Side-chain replacements in an antibody Fv modelled against HypA

A phenylalanine on a short helix is the most distinctive residue of this site on HypA, a nickel metallochaperone of hydrogenase maturation, here from an unclassified Candidatus Omnitrophota bacterium. All structures and effects are computed, not measured, and each effect comes from comparing predicted interfaces.

Target sequence, possibly a single domain: MHETHLIKNILKYLEEEEKVSSRKIRKVYIALSEFGGISREHFLEHYRQESRGSRWNNLDIEFKKRIFGPELEITRIDFNPLN

Starting Fv: VH: EVQLQESGPSLVKPSQTLSLTCSVTGDSITSHAWSWIRKFPGNKLEYMGYIDDEGDKGYHPSLKSRISITRDTSKNQYYLQLNSVTTEDTATYYCARNAGDYWGQGTSVTVSS VL: DIVLTQSPATLSVTPGDSVSLSCRASQSIGKALHWYQQKSHESPRLLIKYASIRESGIPSRFSGSGSGTDFTLSINSVETEDFGMYFCQQSNTNLVTFGGGTKLEIK

The two are predicted to dock like this:
């Protein structure tokens, strides 16, 4: 439930970023607080469920741990090269 | 389970260096960030700083000139050094995992002549 | 610095009462607000993380709410083991800060 809501917001955010930039996202970097209740494994389990049937299902996601900031934060987005 | 234990002197003279050890069992210190937190008389808590899983440090700005946090991964311990102490450094000192999901029992330190 | 202001400073209640403790941040911290209990001669114990997520092993009578600047810890039907100090902590920035505490005492 908690993870599902967070992931739906992430997917919505990523779609809006592609629309605004007119570029395709290649990789996303996510900081997860070790202090929070979301592990990398639990995040990925729910992410795959919520992204099923979309191009986001195979998105390259890199995780890092930290102790401050939001429970979960997208810290960096890499786009495909311009053509 | 994860346990943290502070050790060090209970009495330190003004101008000396306070040195404390946190011994960690049930977890590896390279797997998390680790903090030092102190509680002053009157129940005021102050976050002093941390050492992260990669060995990088961050310190409270008011302490930055005199604090050092280090670790020894082979002993599974991390350390606090606080230089040039005054009576205002009298407090109970805690080690903690992350921002505080596990805490040591605390060690009382008095700075007095 | 982000200042956390806890109120009231002291809350005197009878076991069975329901109470709310307040923590207000001087600027928005999103949901990066955590609640701790500290009884006499004990170390702090994490109760609630990220405003509303109860830590494992914490009784369901404890709940948290809020975001931004205003946060509440609620204790539904206070039990005798609940008396002690309660602190809020923010970790939104690398300068982590604590509130001044609320003492929950028996009336």
């Amino acid at each position: 439930m908690h993870e599902t809501h967070l992931i739906k917001n992430i997917l919505k955010y990523l779609e809006e970023e592609e629309k605004v930039s007119s570029r395709k996202i290649r990789k996303v970097y996510i900081a997860l607080s070790e202090f929070g209740g979301i592990s990398r494994e639990h995040f990925l389990e729910h992410y795959r469920q919520e992204s099923r049937g979309s191009r986001w299902n195979n998105l390259d996601i890199e995780f890092k741990k930290r102790i401050f900031g939001p429970e979960l934060e997208i810290t960096r987005i890499d786009f495909n090269p311009l053509n | 389970e994860v346990q943290l234990q502070e050790s060090g002197p209970s009495l330190v003279k003004p101008s000396q260096t306070l040195s404390l050890t946190c011994s960690v069992t049930g977890d590896s210190i390279t797997s998390h960030a680790w903090s030092w937190i102190r509680k002053f008389p009157g129940n005021k808590l102050e976050y002093m700083g941390y050492i992260d899983d990669e060995g990088d440090k961050g310190y409270h700005p008011s302490l930055k000139s005199r604090i050092s946090i280090t670790r020894d991964t082979s002993k599974n311990q991390y350390y606090l050094q606080l230089n040039s102490v005054t009576t205002e450094d009298t407090a109970t000192y805690y080690c903690a995992r992350n921002a505080g999901d596990y805490w040591g029992q605390g060690t009382s330190v008095t700075v007095s002549s | 610095d982000i200042v956390l202001t806890q109120s009231p400073a002291t809350l005197s209640v009878t076991p069975g009462d329901s109470v709310s403790l307040s923590c207000r941040a001087s600027q928005s911290i999103g949901k990066a607000l955590h609640w701790y209990q500290q009884k006499s001669h004990e170390s702090p114990r994490l109760l609630i993380k990220y405003a509303s997520i109860r830590e494992s092993g914490i009784p369901s009578r404890f709940s948290g709410s809020g975001s931004g600047t205003d946060f509440t810890l609620s204790i539904n039907s206070v039990e005798t083991e609940d008396f002690g100090m309660y602190f809020c902590q923010q970790s939104n920035t690398n300068l982590v800060t604590f509130g001044g505490g609320t003492k929950l005492e028996i009336k």

Numbering is sequential along each chain. Antibody residues carry VH or VL, and unprefixed residues belong to the target. Initially, both chains surround Phe35, while CDR-H1, CDR-H2 and CDR-L3 meet the loop from Ile67 to Gly69. Each mutant is built on the running best and compared with it.

The first mutant changes VH Gly100 to Leu in CDR-H3, where the glycine only grazes Phe35. Predicted affinity decreases. Leucine rests against Phe35 and VL gains contacts, but VH Asn98 and VH Asp101 lose the ring, and VH Asn98 also leaves Glu34. The added side chain probably displaces its neighbours.

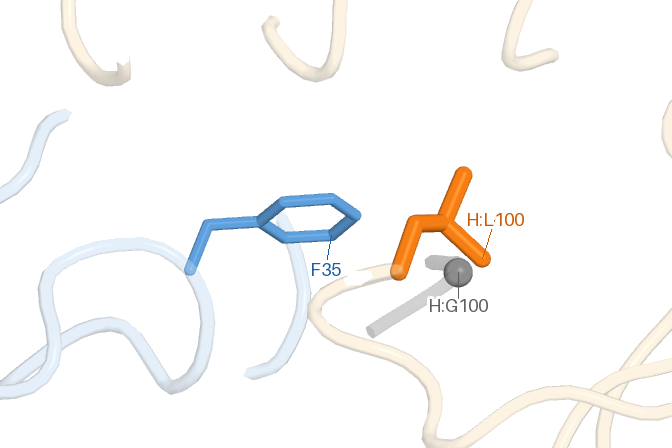
VH Gly100 to Leu beside Phe35, with the old residue gray, the new one orange and the target blue. In every panel, a dashed line is a polar contact in that particular model; only those that persist from model to model count as bonds in the text.

VH Gly100 to Glu puts an acid at the same lightly touching position. This mutant comes out behind in the prediction. The glutamate merely brushes Glu34, a like charge, while VH Asn98 loses Glu34 and VH Asp101 loses Phe35. Similar losses with such different side chains suggest a shortage of room.

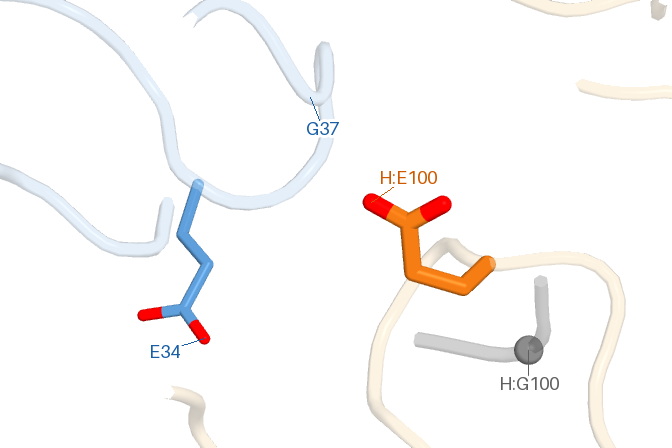
VH Gly100 to Glu with Glu34 and Gly37, the old binder laid onto the new pose.

In CDR-H2, VH Asp52 to Ser replaces a residue with no steady target contact. The predicted effect is positive, and the serine is carried forward. It makes only faint contact with Ile67, so the benefit may come from having a small, uncharged group beside that hydrophobic residue.

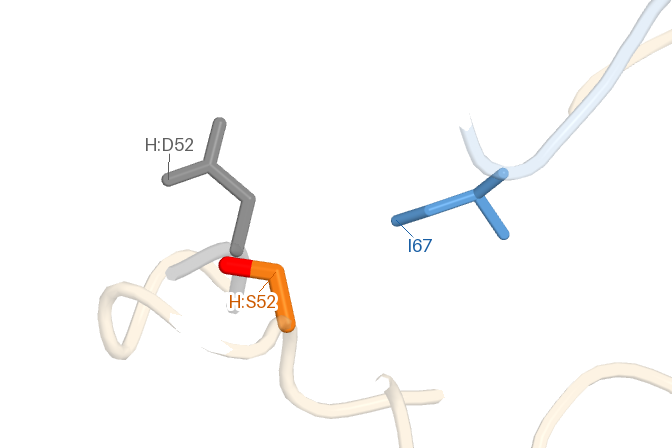
VH Asp52 to Ser near Ile67.

VH Tyr50 to Asp, also in CDR-H2, removes a ring that lies against Ile67 and Phe68. Predicted affinity falls. Aspartate keeps Ile67 but loses Phe68, and a short, charged side chain is probably poor cover for this nonpolar patch.

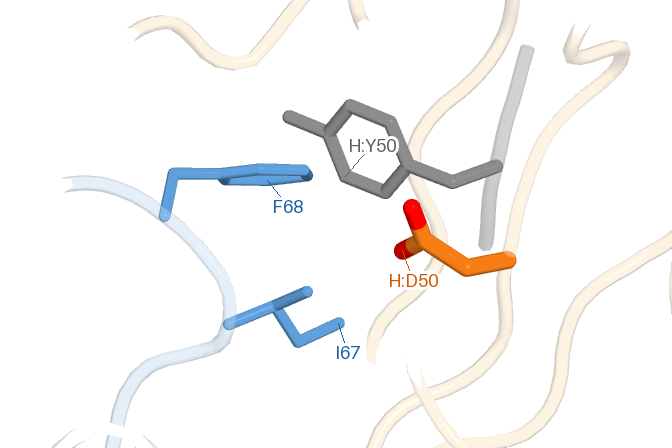
VH Tyr50 to Asp with Ile67 and Phe68.

VH Ser52 to Gln is paired with VL His34 to Arg in CDR-L1. The serine skims Ile67, and the histidine presses against Phe35. The pair comes out far behind in the prediction. No reliable binding arrangement emerges, so new contacts cannot be read. Crowding a long cation against Phe35 is a plausible cause, but the two replacements are not separated.

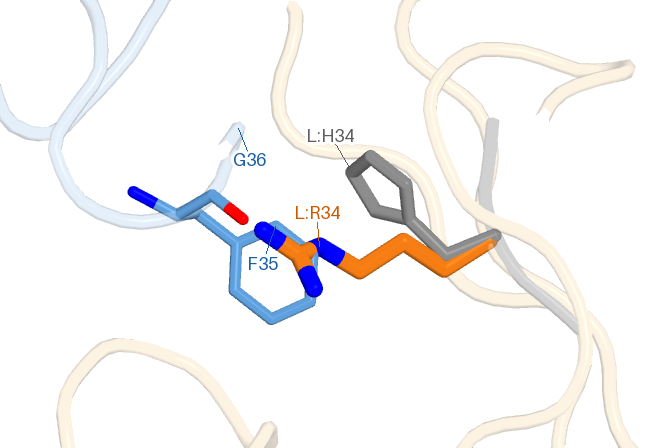
VL His34 to Arg with Phe35 and Gly36, the mutant laid onto the earlier design's pose.

Another mutant combines VH Ser52 to Asn, at the edge of Ile67, with VL Asn92 to Tyr in CDR-L3, where the backbone hydrogen-bonds to that of Gly69. The predicted effect is negative. The new asparagine sits more firmly against Ile67, and the tyrosine keeps the backbone bond while reaching Pro70. These added contacts do not explain the decline.

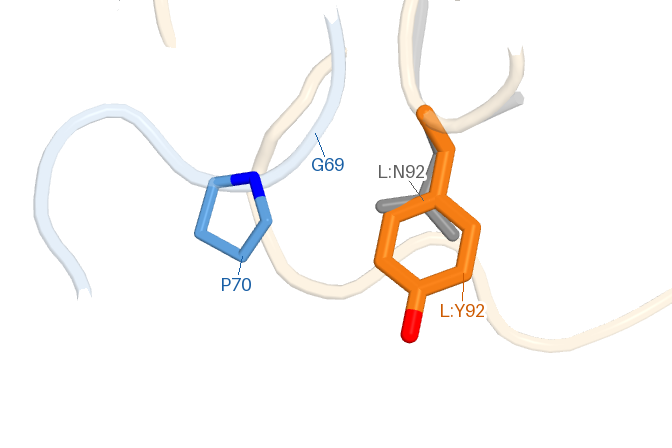
VL Asn92 to Tyr with Gly69 and Pro70.

VL Ala32 to Val enlarges a CDR-L1 residue that scarcely reaches Gly69. Predicted affinity increases, and this mutant becomes the running best. Valine nestles against Gly69 and Pro70, although the backbone bond from VL Asn92 to Gly69 is lost. A compact hydrophobic group seems to fill the space beside this turn well enough to outweigh that loss.

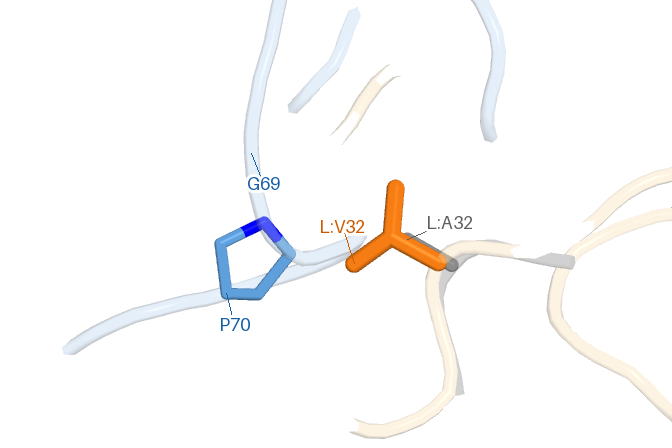
VL Ala32 to Val with Gly69 and Pro70.

Within CDR-L3, VL Asn92 to Tyr is now combined with VL Asn94 to Lys. The former asparagine lightly touches Phe68, Gly69 and Pro70, and the latter leans on Phe68. Predicted affinity is essentially unchanged, and neither replacement is kept. Tyrosine restores the backbone bond to Gly69, and lysine still meets Phe68. Tolerance of this pair hints that VH Asn52 caused the earlier decline, though the backgrounds differ.

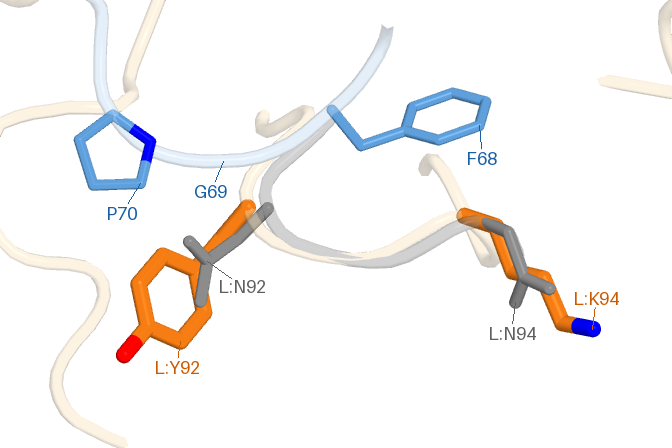
VL Asn92 to Tyr and VL Asn94 to Lys with Phe68, Gly69 and Pro70.

VL Tyr50 to Arg in CDR-L2 comes with VL Val96 to Met in CDR-L3. The tyrosine hydrogen-bonds to Ser33 and spans Phe35, Gly36, Pro70 and Glu71, while the valine touches Phe68. In the prediction, this mutant comes out behind. Arginine keeps the Ser33 bond and adds bonds to the Phe35 and Gly69 backbones, but gives up packing against Phe35 and Pro70. Methionine reaches both Ile67 and Phe68. Elsewhere, VH Tyr50 loses Phe68, VH Ala33 its backbone bond to Glu34, and VH Asp53 its salt bridge with Lys65. Either replacement could be shifting the interface.

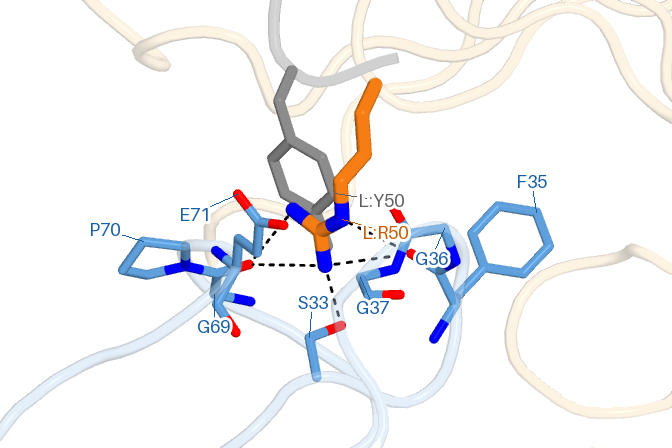
VL Tyr50 to Arg with Ser33, Phe35, Gly36, Gly37, Gly69, Pro70 and Glu71.

VH Gly100 to Tyr, at the rim of Phe35, is joined by VL Ile53 to Val, which shortens a CDR-L2 residue resting on His2. Predicted affinity decreases sharply. Tyrosine and VL Lys49 gain contact with Phe35, but VH Asn98 and VH Asp101 suffer the same losses as with leucine, and valine hardly reaches His2. Crowding in CDR-H3 probably contributes, and the weaker His2 contact may add to it.

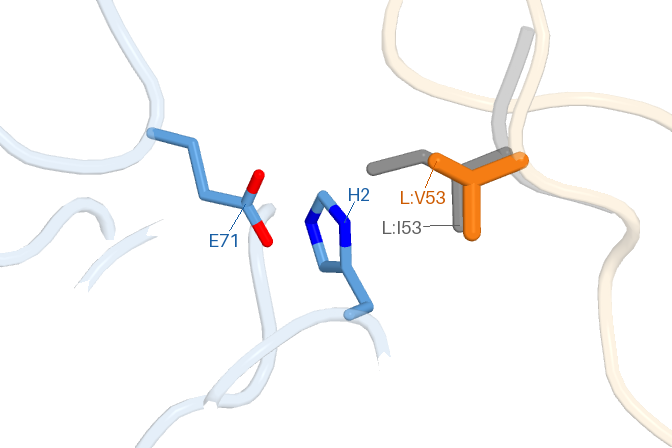
VL Ile53 to Val with His2 and Glu71.

VL Tyr50 to Lys alone exchanges the ring that bonds to Ser33 and bridges Phe35 and Pro70. The predicted effect is strongly negative. The complex cannot be modelled with confidence, which suggests that a flexible cation cannot stand in for the broad ring, even with Glu71 nearby.

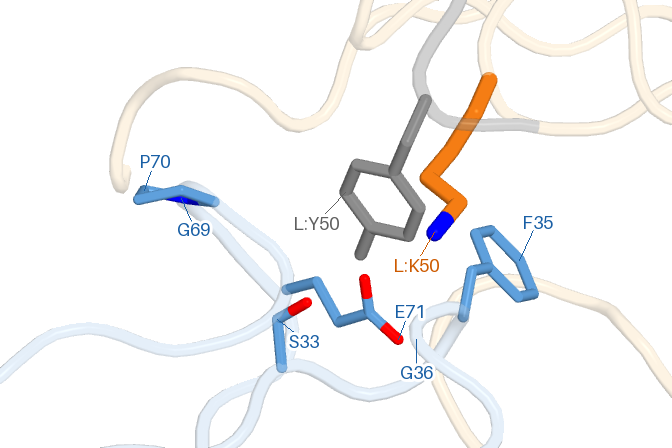
VL Tyr50 to Lys with Ser33, Phe35, Gly36, Gly69, Pro70 and Glu71.

On the other chain, VH Tyr50 to Leu replaces the ring covering Ile67 and Phe68. The mutant comes out about level in the prediction, and tyrosine stays. Leucine preserves both contacts. Taken with the aspartate result, this suggests a need for hydrophobic bulk, which does not have to be aromatic.

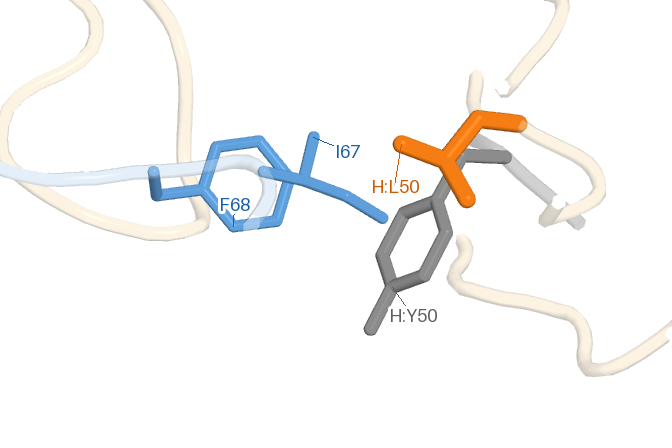
VH Tyr50 to Leu with Ile67 and Phe68.

VH Ala33 to Leu alters a CDR-H1 residue that touches Ile67 and makes a backbone hydrogen bond with Glu34. Predicted affinity decreases. Both interactions persist, so the contacts offer no explanation, although the space may simply be tight for leucine.

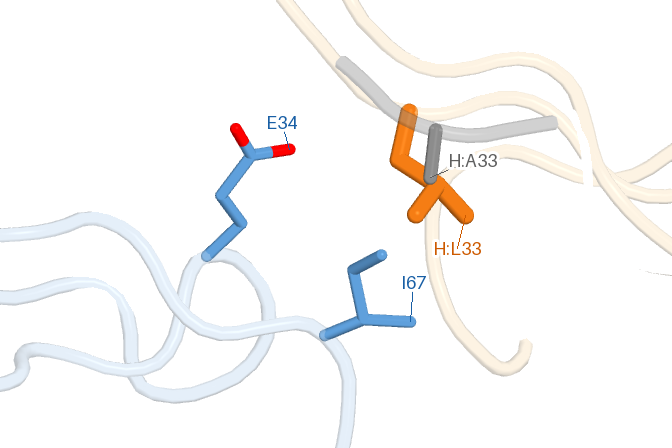
VH Ala33 to Leu with Glu34 and Ile67.

VL Tyr50 to Gln places a neutral amide where the ring meets Ser33, Phe35, Gly36, Pro70 and Glu71. The predicted effect is negative. Glutamine retains only Glu71 and adds a bond to the Gly69 backbone. VL Lys49 gains Phe35, but VH Ala33 loses its bond to Glu34. Because an uncharged residue also falls short, the missing ring is the likeliest common cause at this position.

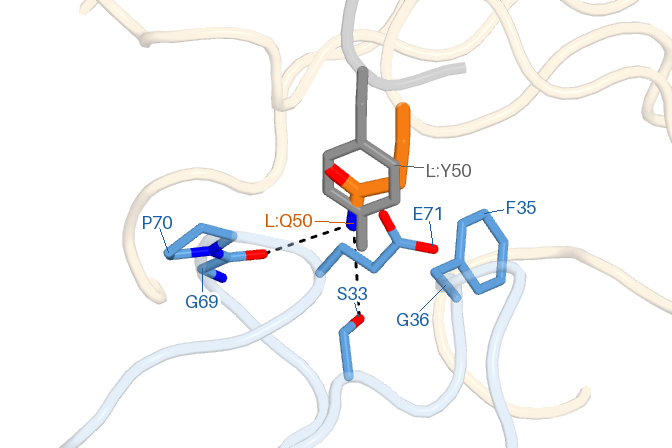
VL Tyr50 to Gln with Ser33, Phe35, Gly36, Gly69, Pro70 and Glu71.

VL Val32 to Gln changes the side chain seated against Gly69 and Pro70. It comes out far behind in the prediction. Glutamine touches the same two residues, VH His32 gains Glu34 and VL Lys49 gains Phe35, but the salt bridge between VH Asp53 and Lys65 disappears. The longer, polar side chain may fit the turn poorly and shift the whole Fv.

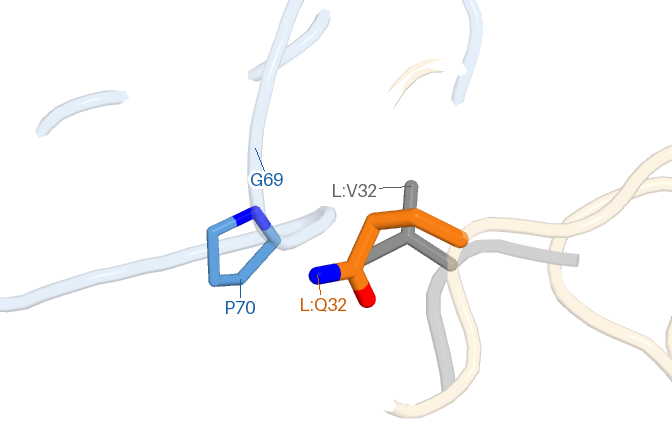
VL Val32 to Gln with Gly69 and Pro70.

VH Ala99 to Val in CDR-H3 is combined with VL Asn94 to Pro, at positions that contact Phe35 and Phe68, respectively. Predicted affinity increases, and both replacements enter the running best. Valine touches both phenylalanines, proline keeps Phe68, and VL Lys49 gains Phe35, while VH Asn98 loses Glu34. Better hydrophobic filling and a stiffer CDR-L3 are both plausible reasons, and neither replacement can be credited alone.

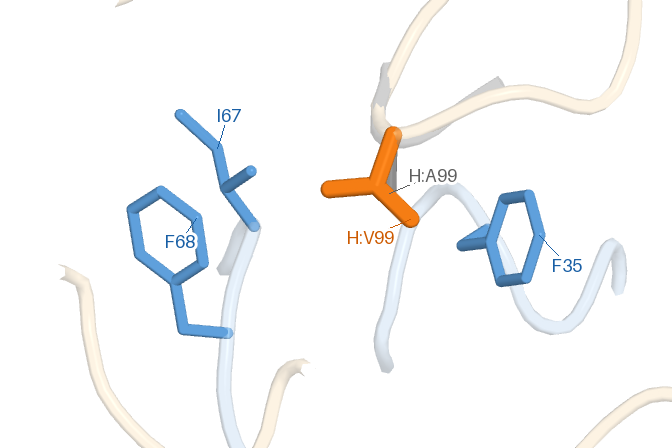
VH Ala99 to Val with Phe35, Ile67 and Phe68.

VH Val99 to Pro, between the two phenylalanines, is paired with VL Asn92 to Leu, which has only glancing contact with Phe68, Gly69 and Pro70. The predicted effect is neutral, and the pair is not retained. Proline touches Phe35 alone, VH Asn98 loses that ring, and VL Lys49 loses its bond to the Gly36 backbone. Leucine recovers the backbone bond to Gly69, so gains and losses may cancel.

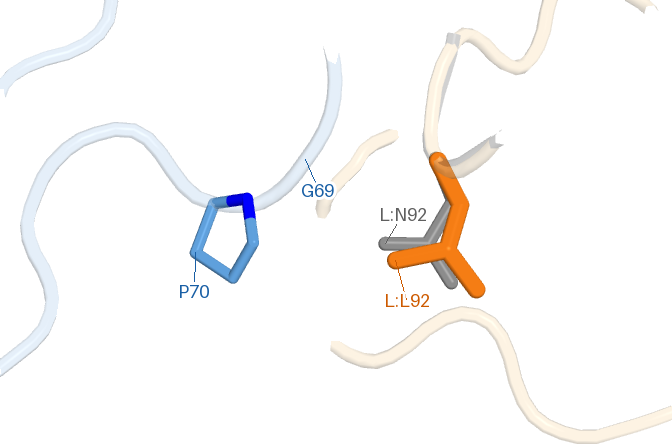
VL Asn92 to Leu with Gly69 and Pro70.

The best design overall carries VH Asp52 to Ser, VH Ala99 to Val, VL Ala32 to Val and VL Asn94 to Pro. Its interface is modelled with confidence, and its predicted affinity is far above that of the starting Fv.

Final Fv: VH: EVQLQESGPSLVKPSQTLSLTCSVTGDSITSHAWSWIRKFPGNKLEYMGYISDEGDKGYHPSLKSRISITRDTSKNQYYLQLNSVTTEDTATYYCARNVGDYWGQGTSVTVSS VL: DIVLTQSPATLSVTPGDSVSLSCRASQSIGKVLHWYQQKSHESPRLLIKYASIRESGIPSRFSGSGSGTDFTLSINSVETEDFGMYFCQQSNTPLVTFGGGTKLEIK

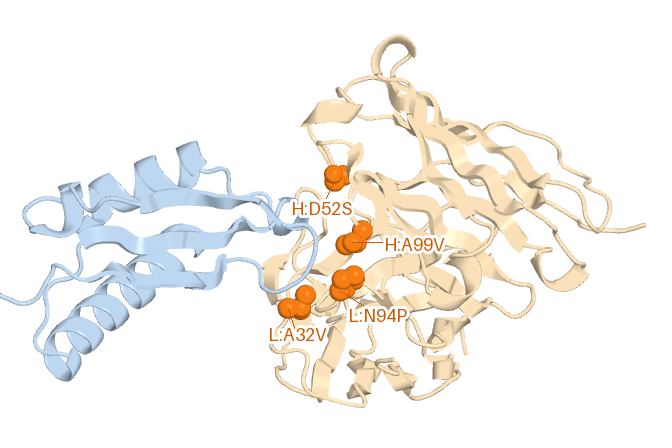
The final complex, with the target pale blue, the Fv pale orange and the side chains that differ from the start as orange spheres.

The predictions favor a binder that encloses Phe35 and covers the loop from Ile67 to Pro70 with closely fitted, largely nonpolar side chains. Phe35 is held by VH Asn98, VH Val99 and VH Asp101 together with VL His34, VL Leu46, VL Lys49 and VL Tyr50. Tyrosine is preferred at VL position 50, where it bonds to Ser33 and reaches Pro70, while either tyrosine or leucine at VH position 50 covers Ile67 and Phe68. Compact residues do best nearby: valine at VL 32, alanine at VH 33, serine at VH 52 and, as a pair, valine at VH 99 with proline at VL 94. The best design also keeps backbone bonds from VH Ala33 to Glu34 and from VL Ser91 to Gly69, and the salt bridge from VH Asp53 to Lys65. The predictions disfavor replacing VH Gly100, placing an acid at VH 50 or VH 52, and putting long polar side chains at VL 32 or VL 50, even when these add new contacts.